The target is a four helix bundle protein from Candidatus Saccharibacteria bacterium.

Target sequence: MGIESNQPAKSYRDLTTWQSARVLCLTVYQLTADFPAQEQFGLISQMRRAAVSTPSNIAEGFGRQTAKEKQQFYHHALGSLFELETQADIAAELAFIPDSRLAELVQEIESCRRKLLALIKANQRNFPNRKSLIPNR

Starting minibinder: SEMEEIIRQFDTYEDLANYISRLEDSGVAGADEAFEAVIEAAEEGEDDLDELYDQLVRIFEAA

Every structure and binding outcome here is computed, not measured in an experiment.

## Variant 1: Glu24 and Asp47

With arginine in place of the binder's Glu24 and phenylalanine in place of Asp47, predicted affinity falls sharply. The original acids form salt bridges with the target's Arg114 and Arg125, respectively, whereas the variant cannot be placed reliably. Losing both bridges and bringing a positive charge toward Arg114 are plausible causes. The starting design remains the template for further mutations.

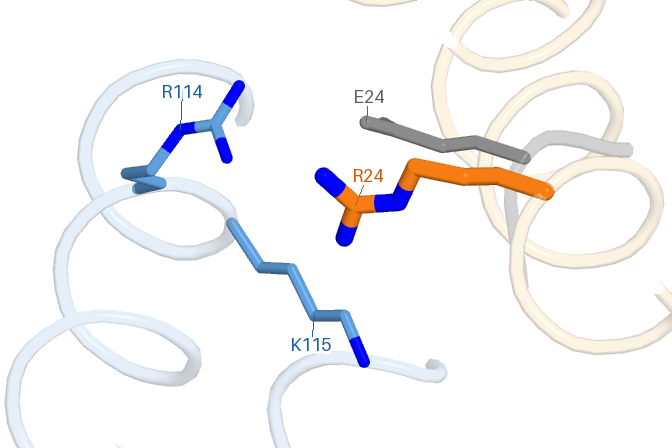
Arginine (orange) in place of Glu24 (gray), with the target's Arg114 and Lys115 in blue. Dashes in these pictures mark polar contacts in a single prediction; a bond that most other predictions lack is treated as absent in the text.

## Variant 2: Glu14

Proline in place of Glu14 is predicted to improve binding. The glutamate hydrogen-bonds to the target's Tyr74 and rests against Leu119; proline instead meets Ala122, Asn123 and Phe127. The binder's Thr12 also gains contact with target Phe127, while its Tyr13 leaves target Arg125. Proline is often comfortable near the start of a helix, as here in helix 2, and its nonpolar ring may suit this patch. This becomes the template.

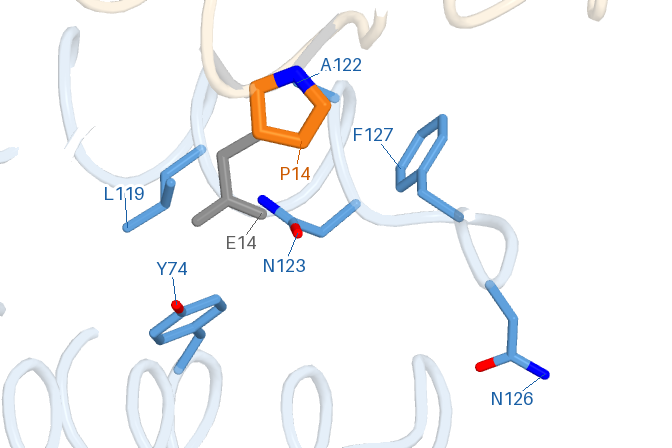
Proline in place of Glu14, with target residues including Tyr74, Ala122 and Phe127.

## Variant 3: Pro14, Ile39 and Asp47

Alanine in place of Pro14, leucine in place of Ile39 and glutamate in place of Asp47 bring a large predicted loss. Alanine keeps only a trace of proline's contacts, at target Ala122. Leucine holds the target's Ala118 but loses Lys121, and the salt bridge to Arg125 disappears. Any of these could contribute, and the template stands.

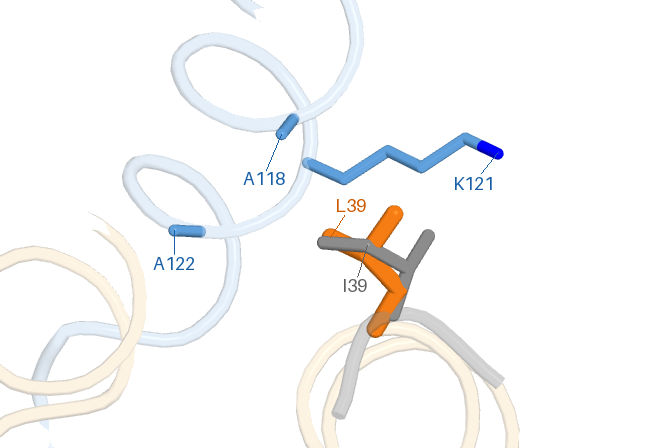
Leucine in place of Ile39, beside the target's Ala118, Lys121 and Ala122.

## Variant 4: Gln9 and Arg22

Putting leucine in place of Gln9 and lysine in place of Arg22 is predicted to impair binding severely. Gln9 only grazes target Asn6, but Arg22 lies against the target's Ser5, Asp14 and Thr16 and hydrogen-bonds to the Asp14 backbone. The variant has no trustworthy placement to show which change matters. Neither is kept.

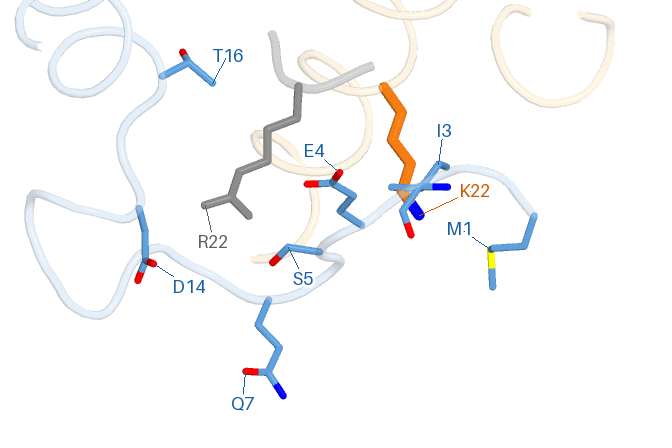
Lysine in place of Arg22, overlaid on the template's pose near target Ser5, Asp14 and Thr16.

## Variant 5: Phe10, Asp15 and Ile39

Valine in place of Phe10, glutamate in place of Asp15 and threonine in place of Ile39 leave predicted affinity about level. The binder shifts, and valine gives up most of the ring's contact with target Asn6, Gln7 and Pro8. Glutamate adds a hydrogen bond to the target's Ala9 backbone, while threonine still meets Ala118 and Lys121. Gains and losses may cancel; the template is unchanged.

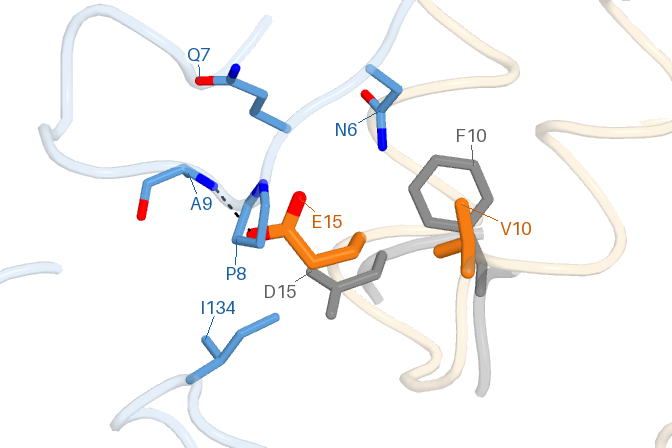
Glutamate in place of Asp15 and valine in place of Phe10, near target Asn6 through Ala9.

## Variant 6: Leu23

Methionine in place of Leu23 makes little difference to the modelled interface. Neither side chain holds a consistent target contact from this spot on helix 2, which probably explains the indifference. Leucine stays.

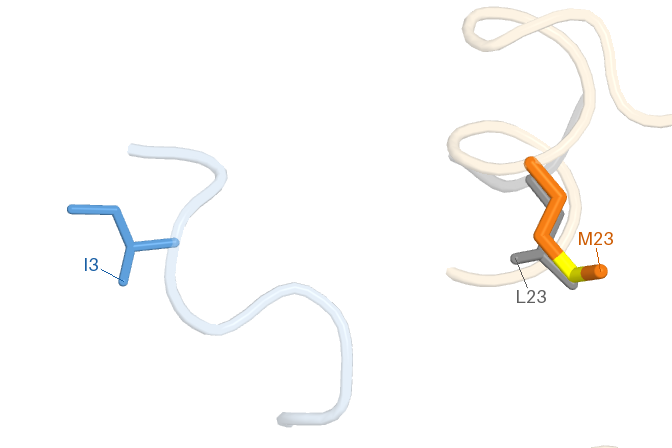
Methionine in place of Leu23, with the target's Ile3.

## Variant 7: Ala17 and Asp32

The modelled interface improves with valine in place of Ala17 and serine in place of Asp32. Valine just reaches the target's Ala118 and Ala122, where alanine has no lasting contact, so extra nonpolar bulk may help. Position 32 skims target Arg114 either way. The binder's Tyr13 regains target Arg125, though some packing against target Asn123 and Asp14 is lost. Neither mutation can be credited alone, and both enter the template.

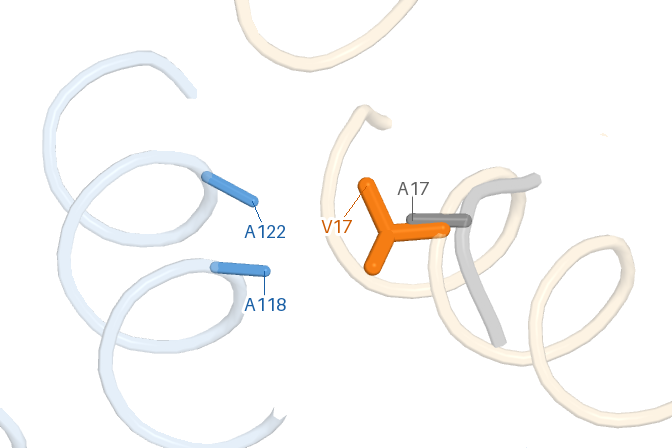
Valine in place of Ala17, beside the target's Ala118 and Ala122.

## Variant 8: Phe10 and Glu43

With lysine in place of Phe10 and aspartate in place of Glu43, predicted affinity falls. Lysine only brushes the target loop from Ser5 to Pro8, much of which the aromatic ring covers. On helix 3, aspartate loses glutamate's salt bridge to target Lys121, probably because it is one carbon shorter. Added contact between binder Val17 and target Ala122 does not compensate, and the pair is dropped.

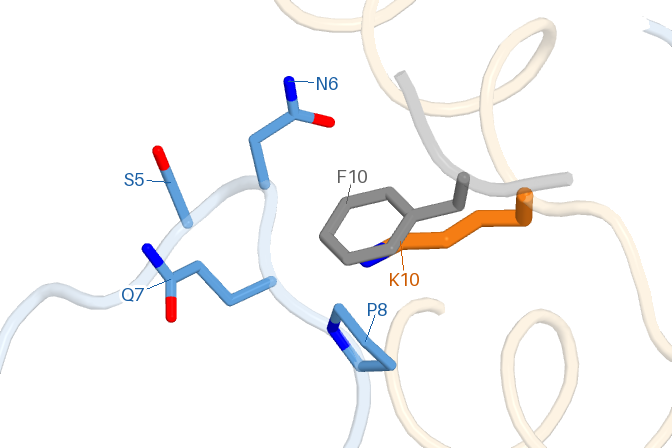
Lysine in place of Phe10, along the target's Ser5, Asn6, Gln7 and Pro8.

## Variant 9: Ser32 and Ala42

Aspartate in place of Ser32, together with tryptophan in place of Ala42, gives a large predicted loss. In the template, Ser32 lightly touches target Arg114 and the Ala42 backbone hydrogen-bonds to target Arg125. The variant yields no dependable arrangement. Since earlier templates accommodate Asp32, crowding by tryptophan is the likelier cause. Both are discarded.

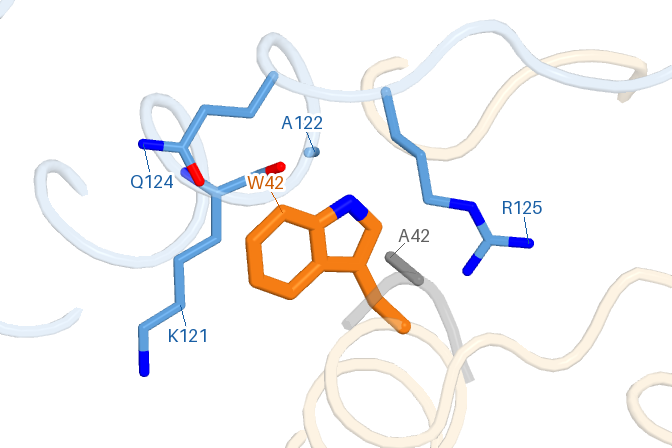
Tryptophan in place of Ala42, with target Lys121, Ala122, Gln124 and Arg125.

## Variant 10: Tyr13

Methionine in place of Tyr13 leaves predicted binding essentially unchanged. It retains the target's Ala122 and Phe127 but gives up Arg125 and Pro128, while binder Val17 settles against target Ala122. A flexible nonpolar chain seems able to do much of the ring's job. The template keeps tyrosine.

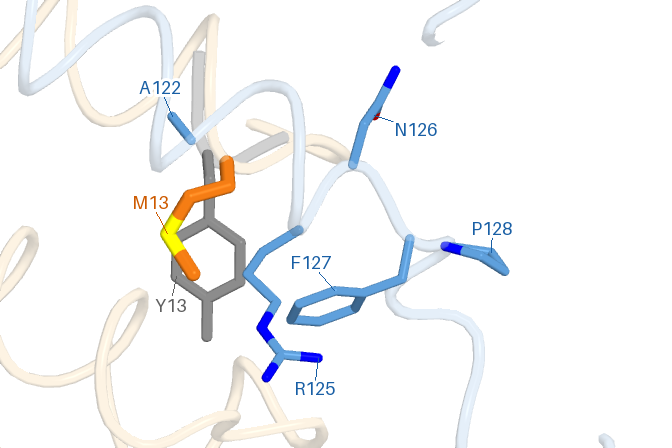
Methionine in place of Tyr13, near target Ala122, Arg125, Phe127 and Pro128.

## Variant 11: Glu24

Aspartate in place of Glu24 is predicted to impair binding. Both acids form a salt bridge from helix 2 to target Arg114, so the contacts alone do not explain the loss. Glutamate's longer reach may allow better geometry, and it stays in the template.

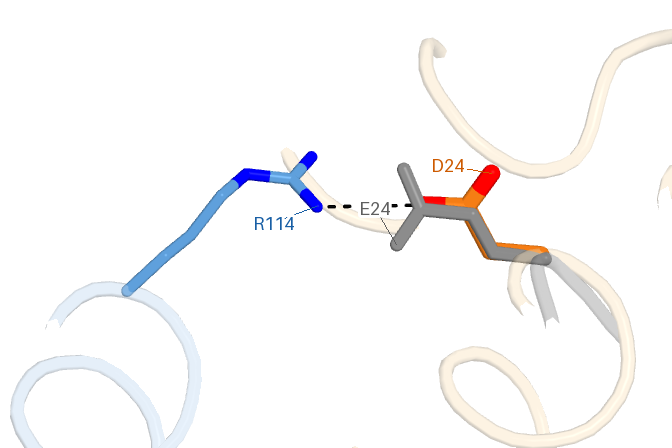
Aspartate in place of Glu24, beside the target's Arg114.

## Variant 12: Met3, Arg22 and Glu24

With leucine in place of Met3, lysine in place of Arg22 and aspartate in place of Glu24, the modelled interface deteriorates. Position 3 has no stable target contact. Lysine keeps target Thr16 but loses arginine's hydrogen bonds to the Glu4 and Ser5 backbone, and binder Phe10 leaves target Gln7 and Pro8. Asp24 still pairs with target Arg114, yet is unfavorable alone, so lysine need not be to blame. The template holds.

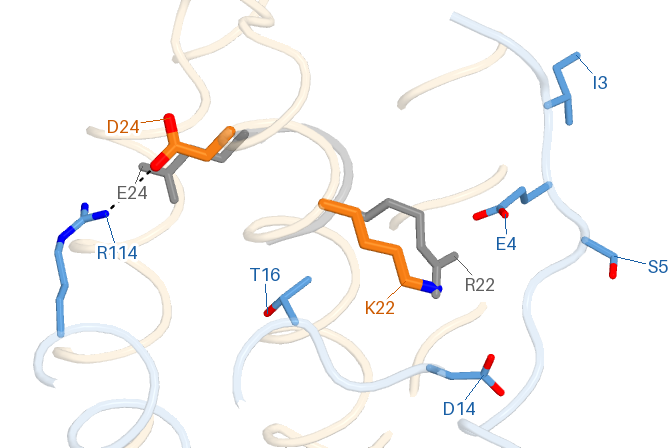
Lysine in place of Arg22 and aspartate in place of Glu24, with target residues including Glu4, Ser5, Thr16 and Arg114.

## Variant 13: Ile6 and Pro14

Valine in place of Ile6 and alanine in place of Pro14 produce no clear predicted change, and neither is adopted. Valine preserves the contact with target Asn6, while alanine trades proline's packing against target Ala122 for glancing contacts there and at Leu119. This tolerance suggests that alanine alone does not explain variant 3, although the template differs.

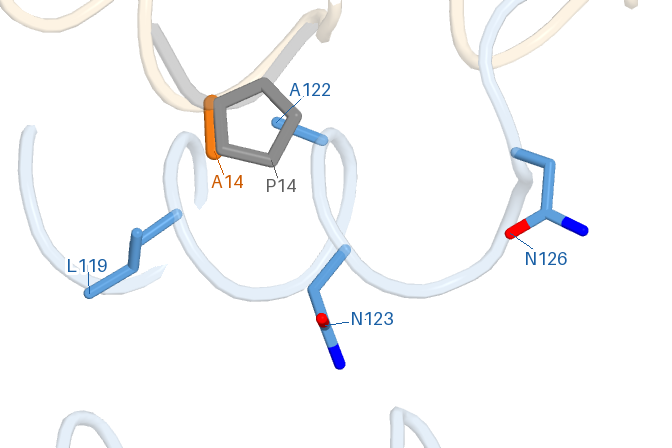
Alanine in place of Pro14, near target Leu119, Ala122, Asn123 and Asn126.

## Variant 14: Met3, Asp11 and Ser26

Given leucine in place of Met3, glycine in place of Asp11 and alanine in place of Ser26, predicted affinity holds steady. Positions 3 and 26 have no persistent partner before or after. In the binder's loop, glycine loses target Phe127 and merely grazes Pro128, suggesting that Asp11's contact is dispensable. The template is retained.

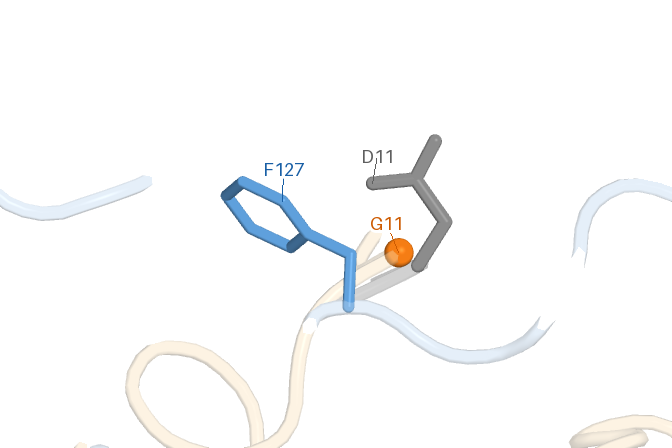
Glycine in place of Asp11, with the target's Phe127.

## Variant 15: Gln9, Phe10 and Ile39

With serine in place of Gln9, lysine in place of Phe10 and threonine in place of Ile39, predicted affinity rises. Lysine exchanges the ring's packing along the target loop for a hydrogen bond to Asn6. Position 9 still brushes that asparagine, position 39 still meets target Ala118, and binder Leu23 gains target Ile3.

The new hydrogen bond may help, but the same lysine lacks it in variant 8, so any benefit seems to depend on context. All three mutations join the template.

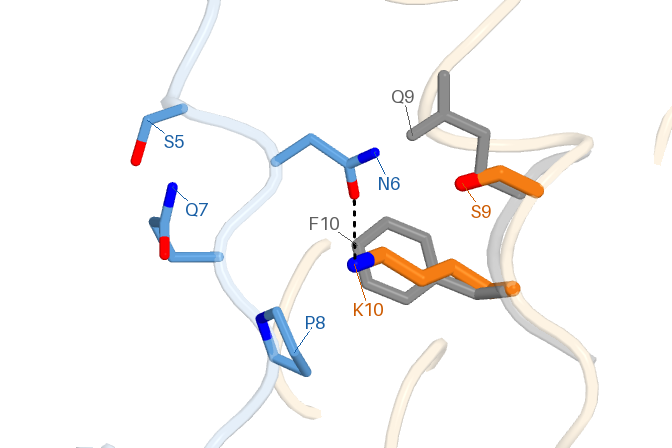
Lysine in place of Phe10 and serine in place of Gln9, along target Ser5 through Pro8.

## Variant 16: Ile6 and Arg22

Glutamine in place of Ile6 and leucine in place of Arg22 have little effect on predicted binding. Their respective contacts with target Asn6 and Thr16 survive. Arg22 makes no hydrogen bonds to the target in this template, which may be why a nonpolar chain can substitute. Neither is carried forward.

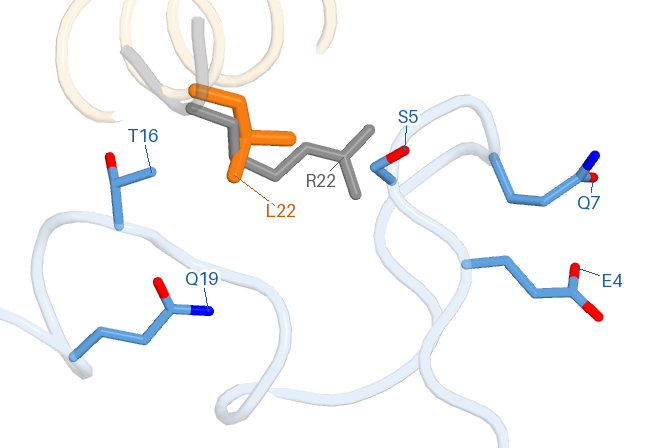
Leucine in place of Arg22, with target residues including Glu4, Ser5 and Thr16.

## Variant 17: Tyr19, Asp25 and Ala42

Phenylalanine in place of Tyr19, proline in place of Asp25 and lysine in place of Ala42 cause a steep predicted loss. The template's Tyr19 touches target Glu4, and its Asp25 pairs with target Lys115; the variant's placement is too uncertain to compare. Proline removes that charge and could disrupt helix 2, while lysine may crowd or repel the target's Lys121 and Arg125. The variant is set aside.

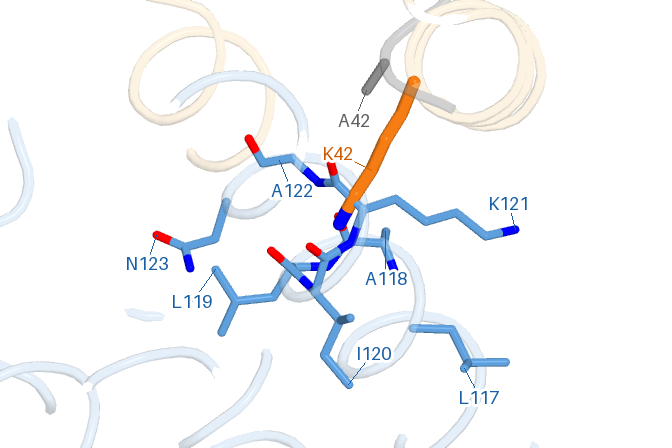
Lysine in place of Ala42, overlaid on the template's pose beside target Leu117 through Asn123.

## Variant 18: Glu36 and Ala42

With tryptophan in place of Glu36 and glutamate in place of Ala42, the modelled interface deteriorates badly. No reliable complex emerges. Tryptophan cannot reproduce Glu36's salt bridge to target Arg114, and glutamate may be too large where alanine skims the target's Lys121, Ala122 and Arg125. The two effects cannot be separated, and the template stands.

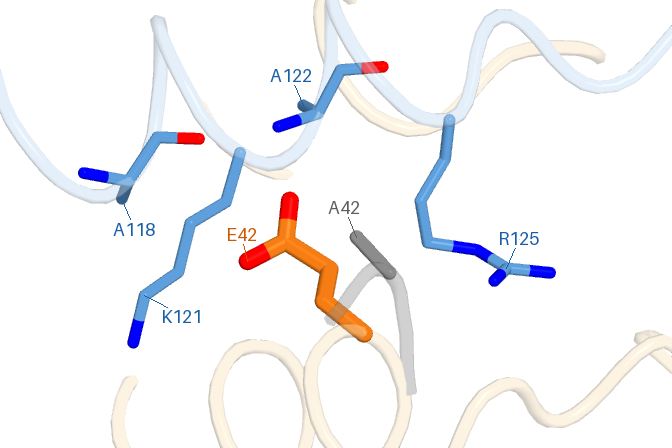
Glutamate in place of Ala42, near target Ala118, Lys121, Ala122 and Arg125.

## Variant 19: Ser26 and Glu36

Alanine in place of Ser26 and aspartate in place of Glu36 leave predicted affinity much the same. Alanine loses the hydrogen bond that serine now makes to target Glu4, and binder Leu23 leaves target Ile3. The shorter acid keeps its bridge to target Arg114, which also gains a hydrogen bond to the binder's Ser32 backbone, perhaps offsetting those losses. The template is unchanged.

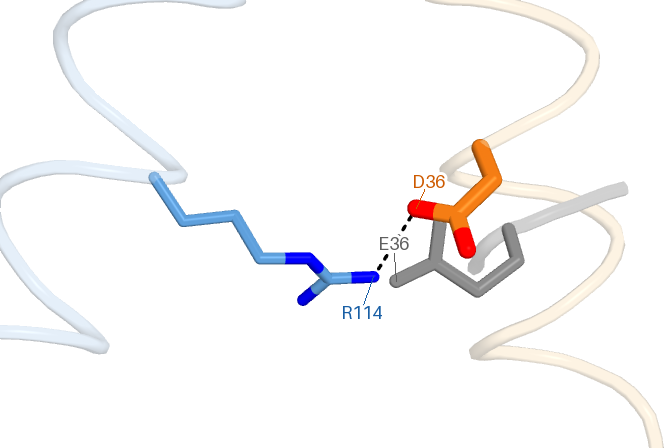
Aspartate in place of Glu36, beside the target's Arg114.

## What this target wants

The best design is variant 15, a large predicted gain over the start. It carries Ser9, Lys10, Pro14, Val17, Ser32 and Thr39.

Final sequence: SEMEEIIRSKDTYPDLVNYISRLEDSGVAGASEAFEAVTEAAEEGEDDLDELYDQLVRIFEAA

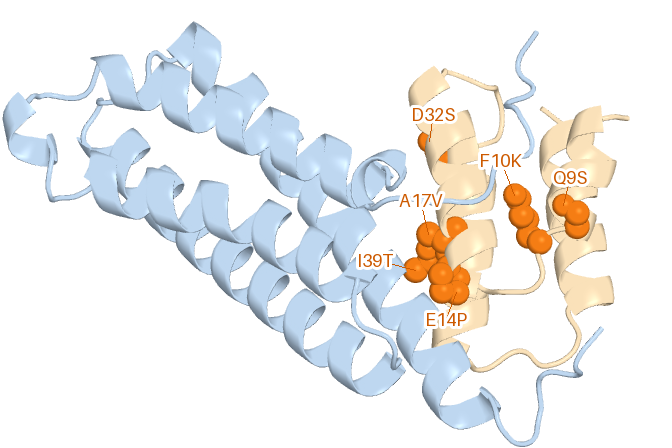
The final complex, with the target pale blue, the binder pale orange and side chains that differ from the start as orange spheres.

The predictions favor acids facing the target's positively charged helix. Binder Glu24 and Glu36 pair with target Arg114, Asp25 with target Lys115, and Glu43 with target Lys121. Length matters as well as charge: glutamate is preferred at 24 and possibly at 43, while 36 appears to accept aspartate.

They also favor largely nonpolar packing over the target's Ala118 and Ala122, supplied by the binder's Tyr13, Pro14, Phe35 and Thr39, perhaps helped by Val17. Proline at 14 is the only mutation to give a predicted gain on its own, although alanine is later tolerated there, as is methionine at 13.

Polar groups complete the modelled interface. Binder Asn18 and Ser21 hydrogen-bond to target Thr16, and the binder's Gly45 backbone to target Arg125, though no variant tests these positions. The target's N-terminal loop seems more accommodating, accepting either packing or hydrogen bonding from binder position 10.

The predictions argue against removing the paired acids, putting proline late in helix 2 or enlarging the binder's Ala42. Each warning comes from combined mutations, but every larger residue tried at 42, whether aromatic, positive or negative, accompanies a large predicted loss.